# Fitting a helical minibinder to a Bacillaceae sporulation protein

The site on this sporulation protein from Bacillaceae mixes aromatic and aliphatic side chains with lysines, arginines and acids. A binder has to cover the oily surface while leaving each nearby charge either a partner or access to water. Our candidate is a minibinder of 68 residues, with two helices joined by a loop. All structures and binding changes here come from a model's assessment of each variant's interface, not from measurement.

Target sequence: MTNRRHASYLLIFSICVFLAGCAKETPNSRWSMLKRINPAPIALYTETDGNQEKLVEGIKEETNTISSIYDVAVIKGKKDTLVAYKVKQMARFKMKSIEKELTKKLEAKYPDERFTVSSDFKIFLETIRLWDNIQKPDYSKEKADKRLKEIIQLNNELT

Starting binder: SEEEMIEFLRDYLATLREYKEYFEKILAEDGGDNFGKNSSLNIYYREFMAEEEEFELMLEAMEAAAAA

Predicted starting complex, target first:
Amino acid sequence: MTNRRHASYLLIFSICVFLAGCAKETPNSRWSMLKRINPAPIALYTETDGNQEKLVEGIKEETNTISSIYDVAVIKGKKDTLVAYKVKQMARFKMKSIEKELTKKLEAKYPDERFTVSSDFKIFLETIRLWDNIQKPDYSKEKADKRLKEIIQLNNELT
Amino acid sequence: SEEEMIEFLRDYLATLREYKEYFEKILAEDGGDNFGKNSSLNIYYREFMAEEEEFELMLEAMEAAAAA
């Protein structure tokens, strides 16, 4: 039973669910509030041994160990790996500490990799935009790597 | 407190509106209304717009409750 102190939040939550369409009321459903894109991690330059694919999968898995993060895009070029993510709404006040924690975890686990880690909304959108373009058969990996470097530069300018 | 939550929501909505402008800019660069209607980016934009509307209604409800 919900107590009366939370009645306003339940009403507001119900309105949000209704406005988001046919969202489920079950406790395991969050579709009406926020939708994950959950893009498959990408290594632009792979070899037959599968090591680059395992690397980017591991980077995404490690990032998801932080409970405040709920959507993660990982794109690795020749030298640089971009890790762009969204933070759960209630954790936005901790964005800097989350970023420090993630950077520390990734650098400790993958010391030979160079990371750009970003919670910036514009960077996340540009990363998804690149991720969509990479799915196109005529979008070369060289063009993708160039764009990846541009997104990383944009992130550096925003900080 | 309830007042602190209202201020947080106001700031969050202002941030969402700023991000909306950027989001619409990149959609226009990628061919506007017809580019990849089912692409991940376009699906996410529709969810983003719904989120802004939902939080606007939430703020209105909380402000009305605080005024009572």

Each variant is built on the baseline, the best design so far, and compared with it. Target residues are always labelled as such; all others, and all swaps, belong to the binder.

## The helix faces around target Phe121 and Arg129

Together, p.Ile26Tyr, p.Glu29Tyr and p.Phe48Tyr greatly weaken predicted binding. In the baseline, Ile26 lies against target Leu125 and Arg129, Glu29 forms a salt bridge with that arginine, and Phe48 meets target Phe121. The variant cannot be placed reliably, so its contacts are unknown. Added bulk and lost charge are both plausible causes, and no single swap can be blamed.

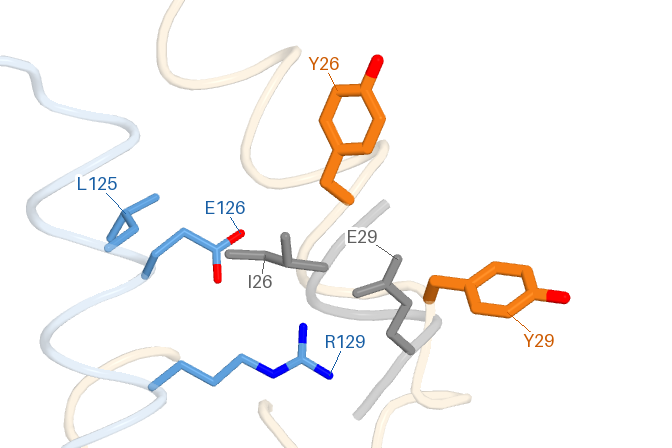
The swaps p.Ile26Tyr and p.Glu29Tyr near target Leu125, Glu126 and Arg129, with old side chains gray, new ones orange and target residues blue. Dashes in these pictures mark polar contacts in a single prediction; a bond that most other predictions lack is treated as absent in the text.

On this prediction, p.Tyr44Phe would make binding about the same. The ring still rests against target Ile37, Lys86, Phe121, Phe124 and Leu125, but the hydrogen bond to target Lys86 disappears with the hydroxyl. As the binder shifts, Glu47 gains a hydrogen bond to the backbone of target Lys35. The hydroxyl seems dispensable in this setting, but with nothing gained, Tyr44 stays.

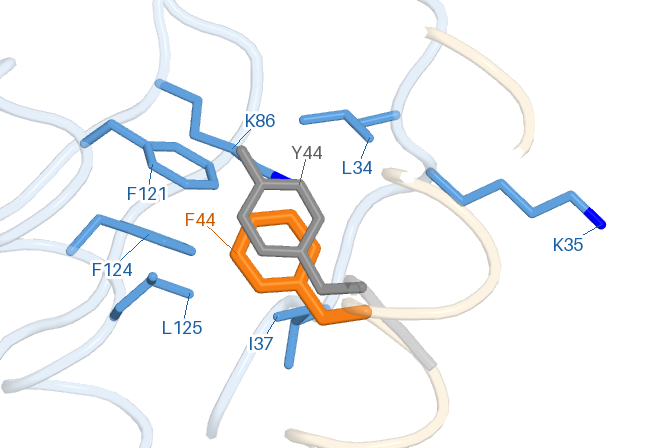
The swap p.Tyr44Phe among target Ile37, Lys86, Phe121, Phe124 and Leu125.

Compared with the baseline, p.Asp30Gln, p.Leu41Lys and p.Glu51Leu produce much looser modelled binding. Before the swaps, Asp30 pairs with target Arg129, Leu41 covers target Ile128 and Arg129, and Glu51 only grazes target Met33 and Leu34. No dependable arrangement emerges afterward. Removing an acid and adding a lysine beside the same arginine could turn attraction into repulsion, though the effects are not separated.

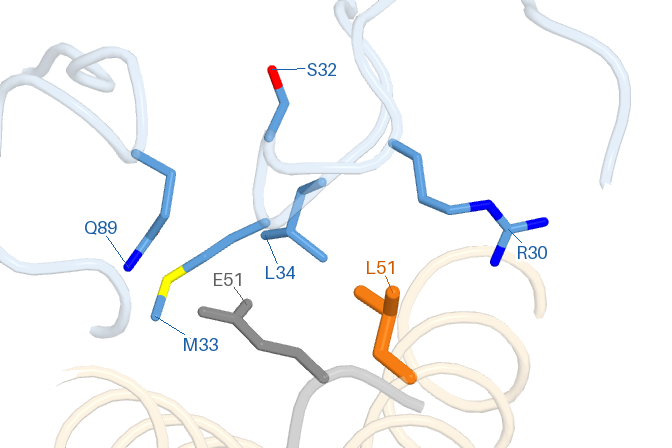
The swap p.Glu51Leu near target Met33, Leu34 and Gln89.

With p.Glu29Trp, the binder is expected to bind less tightly. Tryptophan cannot reproduce the glutamate's salt bridge to target Arg129, and the variant's placement is uncertain. The cost may come from the missing charge or from the large ring. The starting design remains the baseline.

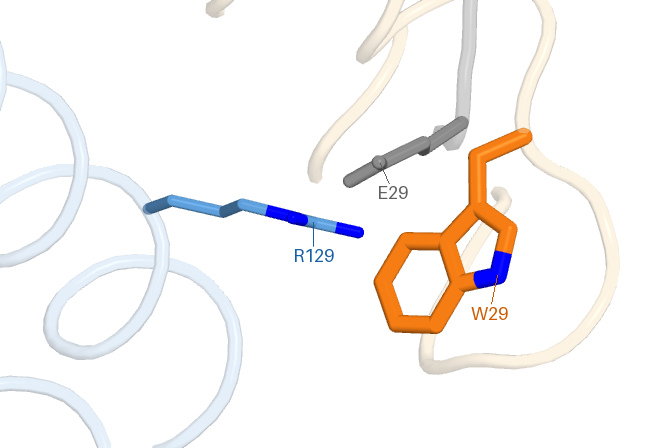
The swap p.Glu29Trp beside target Arg129.

In the model, p.Tyr19Asn appears to boost binding. Asparagine keeps the tyrosine's contact with target Phe121 and adds a hydrogen bond to target Lys122. The binder resettles: Met5 reaches target Phe93, Ile43 meets target Ile37, and Tyr44 moves its hydrogen bond from target Lys86 to target Asp71. A smaller side chain may let the helices seat better. Asn19 enters the baseline.

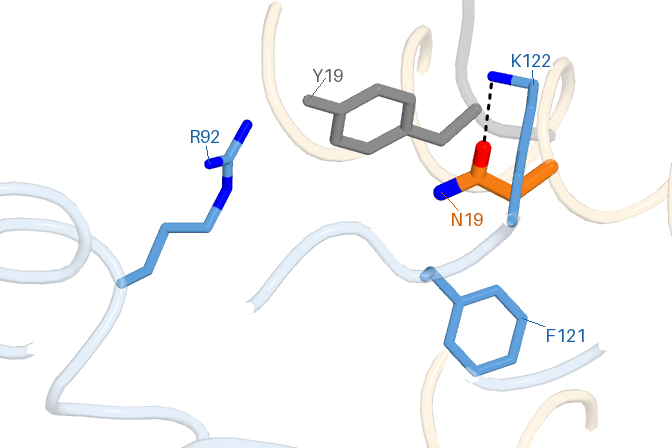
The swap p.Tyr19Asn with target Arg92, Phe121 and Lys122.

Combining p.Met5Phe, p.Ile26Leu and p.Asn38Gly leaves predicted binding essentially unchanged. Phe5 loses the methionine's contact with target Phe93, and Gly38 gives up a faint touch on target Asp132. Leu26 still covers target Leu125, while exchanging target Arg129 for target Glu126. These changes may be minor or may offset one another, and none is kept.

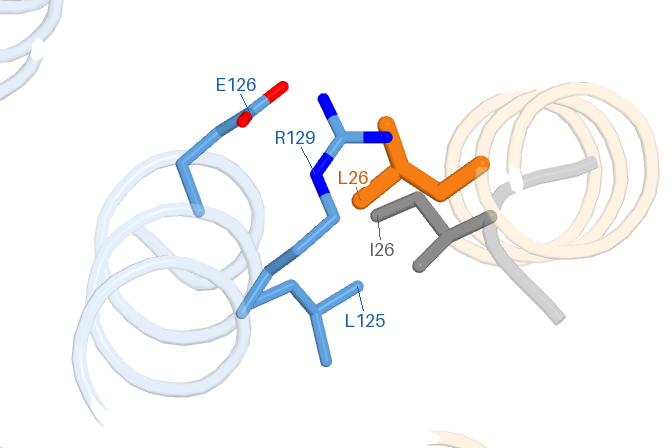
The swap p.Ile26Leu near target Leu125, Glu126 and Arg129.

By this prediction, p.Tyr22Ala would make binding far weaker. Tyr22 lies along target Lys122 and Glu126 and hydrogen-bonds to the glutamate; with alanine, the model finds no convincing fit. Tyrosine suits such a spot because its ring can cover the carbon stems of charged side chains while its hydroxyl meets a charged tip. This single swap suggests that Tyr22 is an anchor, and it stays.

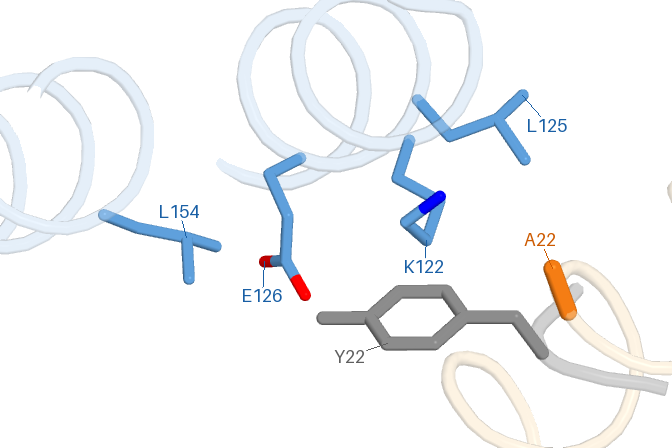
The swap p.Tyr22Ala with target Lys122, Leu125 and Glu126.

## The loop and the start of helix 2, near target Asp132

Set against the baseline, p.Ser40Leu produces much tighter computed binding. Serine touches target Ile37 and hydrogen-bonds to target Asp132. Leucine instead nestles against target Pro39, Ile128 and Trp131, while the backbone at positions 40 and 41 bonds to that aspartate. The likely benefit is that a hydrophobic patch is covered and the acid still has a partner. The gain comes despite lost contacts with target Phe93 and a lost salt bridge from Glu18 to target Lys122. Leu40 is carried forward.

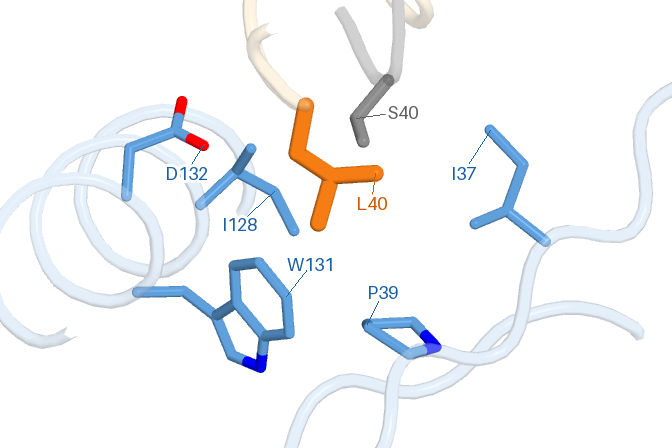
The swap p.Ser40Leu among target Pro39, Ile128, Trp131 and Asp132.

With p.Ser39Lys, the binder is expected to hold far less tightly. Ser39 only brushes target Asp132, and lysine finds no lasting partner. The binder shifts, however, so that Leu40 loses both its contact with target Pro39 and its backbone bond to target Asp132, while Lys37 approaches the like charge of target Lys136. The harm seems indirect, arising through the neighbors. Ser39 is retained.

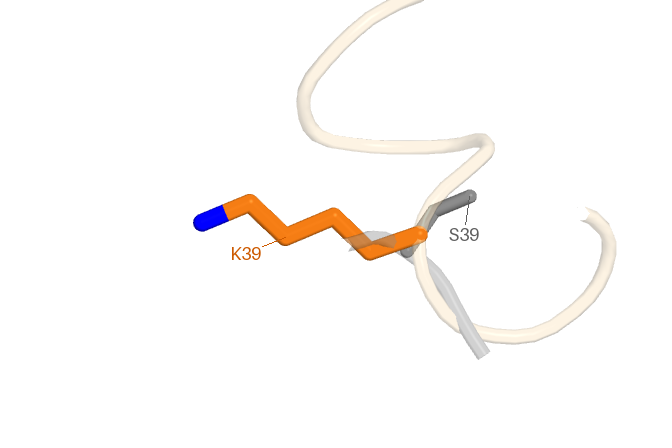
The swap p.Ser39Lys, with the old binder overlaid on the new pose and no target residue close enough to draw.

The set p.Asn19Ile, p.Phe23His and p.Phe35Tyr appears to improve binding in the model. Ile19 stays on target Phe121, while His23 leaves that ring but keeps target Leu125. Tyr35 settles against target Asp132, whereas phenylalanine had no stable contact. Nearby, Asn34 gains hydrogen bonds to target Asn133 and Lys136. A better engaged loop could explain the result, but the credit belongs to the set, and all three swaps join the baseline.

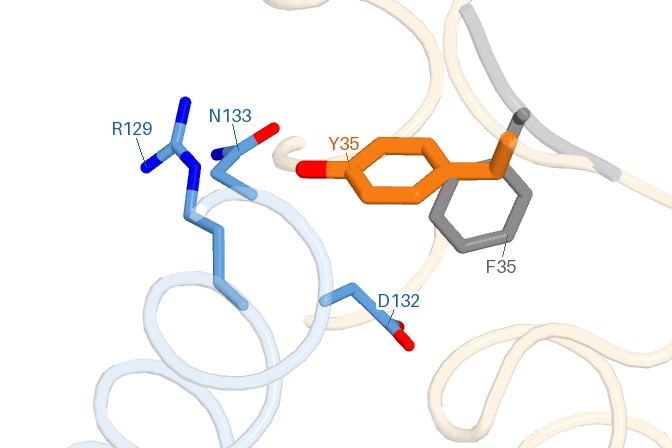
The swap p.Phe35Tyr near target Arg129, Asp132 and Asn133, with the old binder overlaid on the new pose.

## The helix bodies and their outer ends

Making p.Tyr12His, p.Tyr44Trp and p.Met62Gln together weakens predicted binding. Position 12 moves from target Gln89 to target Met33, and position 62 still only skims target Ile15. Trp44 reaches target Leu34 and Leu125 but lacks the tyrosine's hydrogen bond to target Asp71. The larger ring may fit this partly polar pocket less well, although the other swaps could contribute. The baseline stands.

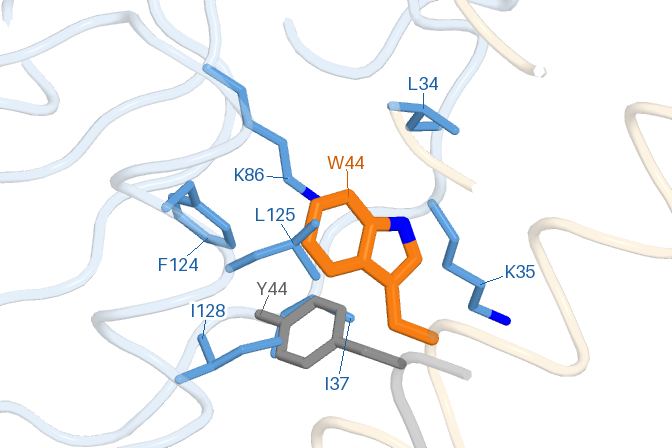
The swap p.Tyr44Trp among target Leu34, Ile37, Lys86, Phe124, Leu125 and Ile128.

On this prediction, p.Glu2Leu would make binding weaker. Glu2 has only a glancing contact with target Ser8, and leucine has none that persists. The binder shifts, Asn34 loses its hydrogen bond to target Asn133, and Glu54 leaves target Trp31. The local contacts do not explain these distant effects. Glu2 stays.

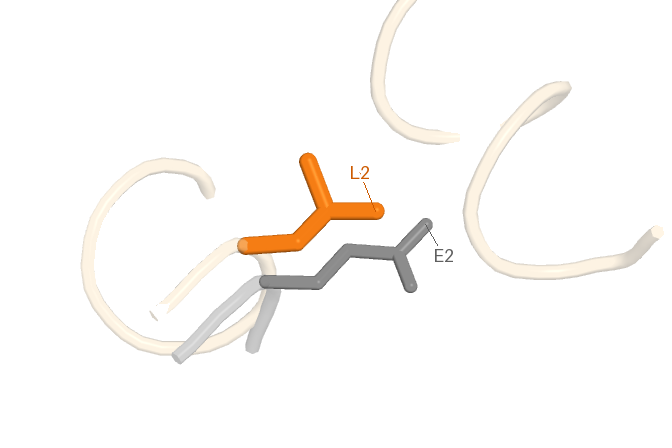
The swap p.Glu2Leu, with the old binder overlaid on the new pose and no target residue within drawing range.

Relative to the baseline, p.Ile26Ala, p.Ala50Leu and p.Ala65Trp give looser modelled binding. Ala26 keeps target Arg129 but no longer reaches target Leu125. The larger side chains add little: Leu50 hardly meets target Arg30, and Trp65 has no regular partner. Elsewhere, Asn34 loses its bonds to target Asn133 and Lys136, and Leu41 leaves target Ile128. These losses may outweigh a new salt bridge from Glu54 to target Arg30. The set is dropped.

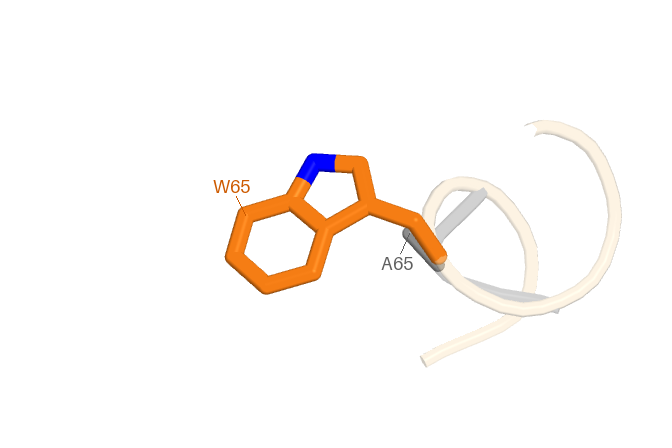
The swap p.Ala65Trp, with the old binder overlaid on the new pose and no target residue near enough to show.

With p.Ala65Glu, the binder is expected to bind about as tightly. Neither side chain engages the target consistently, which fits a position outside the interface. Ile43 picks up target Ile37, and Glu54 trades target Trp31 for target Met33, with no evident net effect. Ala65 remains.

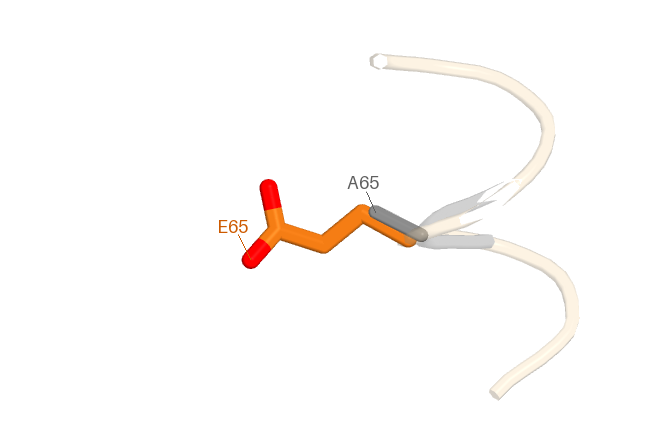
The swap p.Ala65Glu, with the old binder overlaid on the new pose and no target residue close enough to appear.

## Along the target helix from Phe121 to Asn133

As modelled, p.Ile19Leu, p.Tyr22Trp and p.Leu40Asn appear to compromise binding. Leu19 extends from target Phe121 to target Lys122 and Leu125. Trp22 keeps a hydrogen bond to target Glu126 and also reaches target Arg129, but His23 and Ile26 both come away from target Leu125. Asn40 bonds to target Asp132 while giving up target Pro39 and Trp131, much like the earlier serine. Uncovering that patch is a plausible cause, though it is not isolated here. None of these swaps is kept.

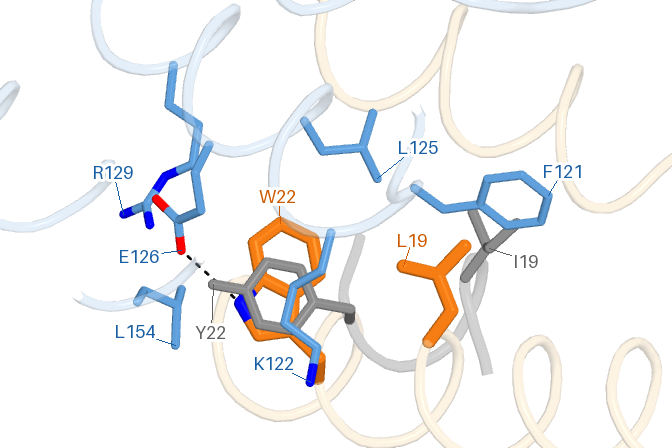
The swaps p.Tyr22Trp and p.Ile19Leu along target Phe121, Lys122, Leu125, Glu126 and Arg129.

The combination p.Glu29Tyr, p.Leu40Asn and p.Leu41Lys sharply weakens computed binding. It removes the acid paired with target Arg129, along with the leucines that cover target Pro39, Trp131 and Ile128. The resulting complex is too uncertain to read contacts from. Polar side chains on a hydrophobic patch and extra positive charge near an arginine are both likely liabilities. The baseline is unchanged.

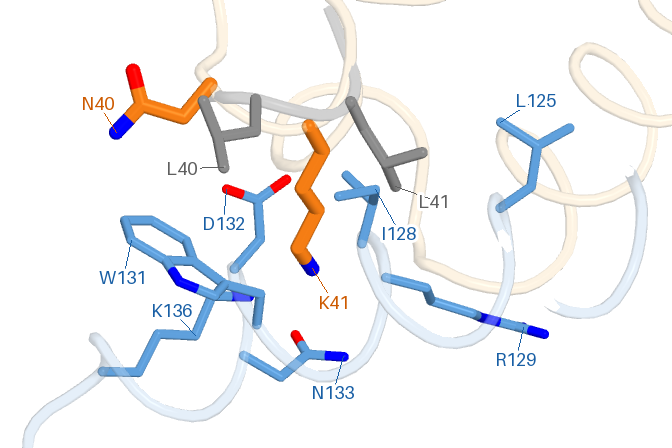
The swaps p.Leu40Asn and p.Leu41Lys near target Ile128, Arg129, Trp131 and Asp132, with the variant overlaid on the earlier design's pose.

By this prediction, p.Glu4Asn, p.Ile19Thr and p.Ile26Lys would make binding stronger. Position 4 has no stable contact before or after. Thr19 keeps target Phe121 and adds target Leu125, while Lys26 gives up the isoleucine's packing and only grazes target Glu126 and Arg129. Earlier in helix 1, Phe8 gains target Phe93, and Tyr12 gains target Arg92 and Phe121. Closer packing there may repay the loss of the Glu29 salt bridge and of the contacts that Tyr22 and His23 made with target Leu125. The swaps are kept as a group, with their separate contributions unknown.

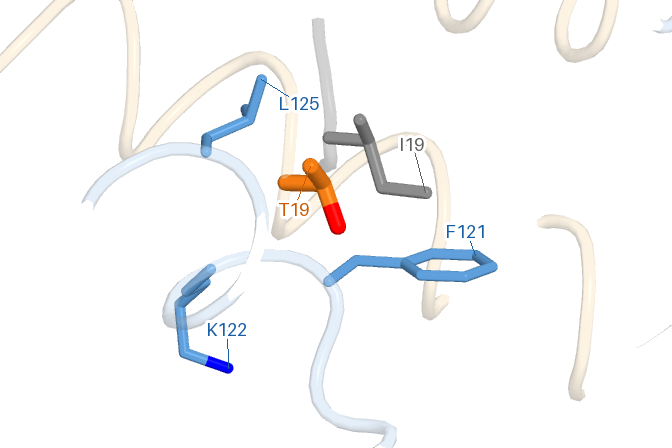
The swap p.Ile19Thr with target Phe121, Lys122 and Leu125.

## The whole interface

This last variant is the best design overall, with predicted binding far stronger than at the start. It carries p.Glu4Asn, p.Tyr19Thr, p.Phe23His, p.Ile26Lys, p.Phe35Tyr and p.Ser40Leu.

Final binder: SEENMIEFLRDYLATLRETKEYHEKKLAEDGGDNYGKNSLLNIYYREFMAEEEEFELMLEAMEAAAAA

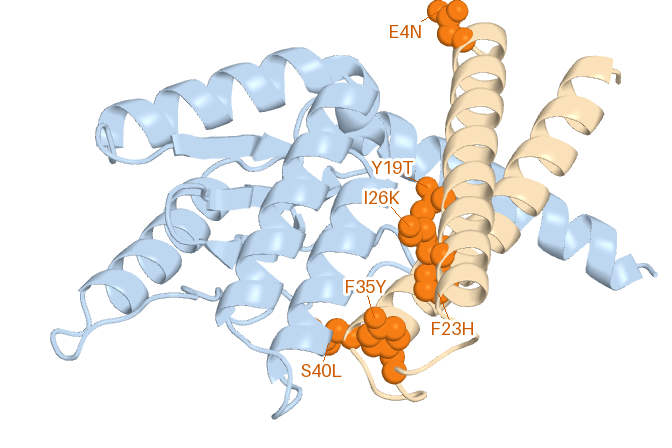
The final complex, with the target pale blue, the binder pale orange and side chains that differ from the start as orange spheres.

The predictions most clearly favor leucine at position 40, against target Pro39 and Trp131, and a hydrogen-bonding aromatic at position 22, across target Lys122 and Glu126. Leu41 extends the hydrophobic cover to target Ile128, while the backbone there satisfies target Asp132. Position 19, on target Phe121, seems to prefer something smaller than tyrosine. Position 44 accepts tyrosine or phenylalanine in the starting design, and its hydroxyl later bonds to target Asp71. Supporting contacts, none tested alone, come from the aromatics Phe8, Tyr12, Tyr35 and Phe48, and from the acid Asp30 facing target Arg129.

The predictions disfavor trimming Tyr22 to alanine, making position 40 polar, and placing lysine at position 39 or, on evidence from combined swaps, at 41. They also disfavor large aromatics at position 29, even though its salt bridge is absent from the final model. Variants that add hydrophobic bulk at the margins bring no predicted gain, so such side chains are best placed where the target offers a matching patch and the nearby charges keep their partners.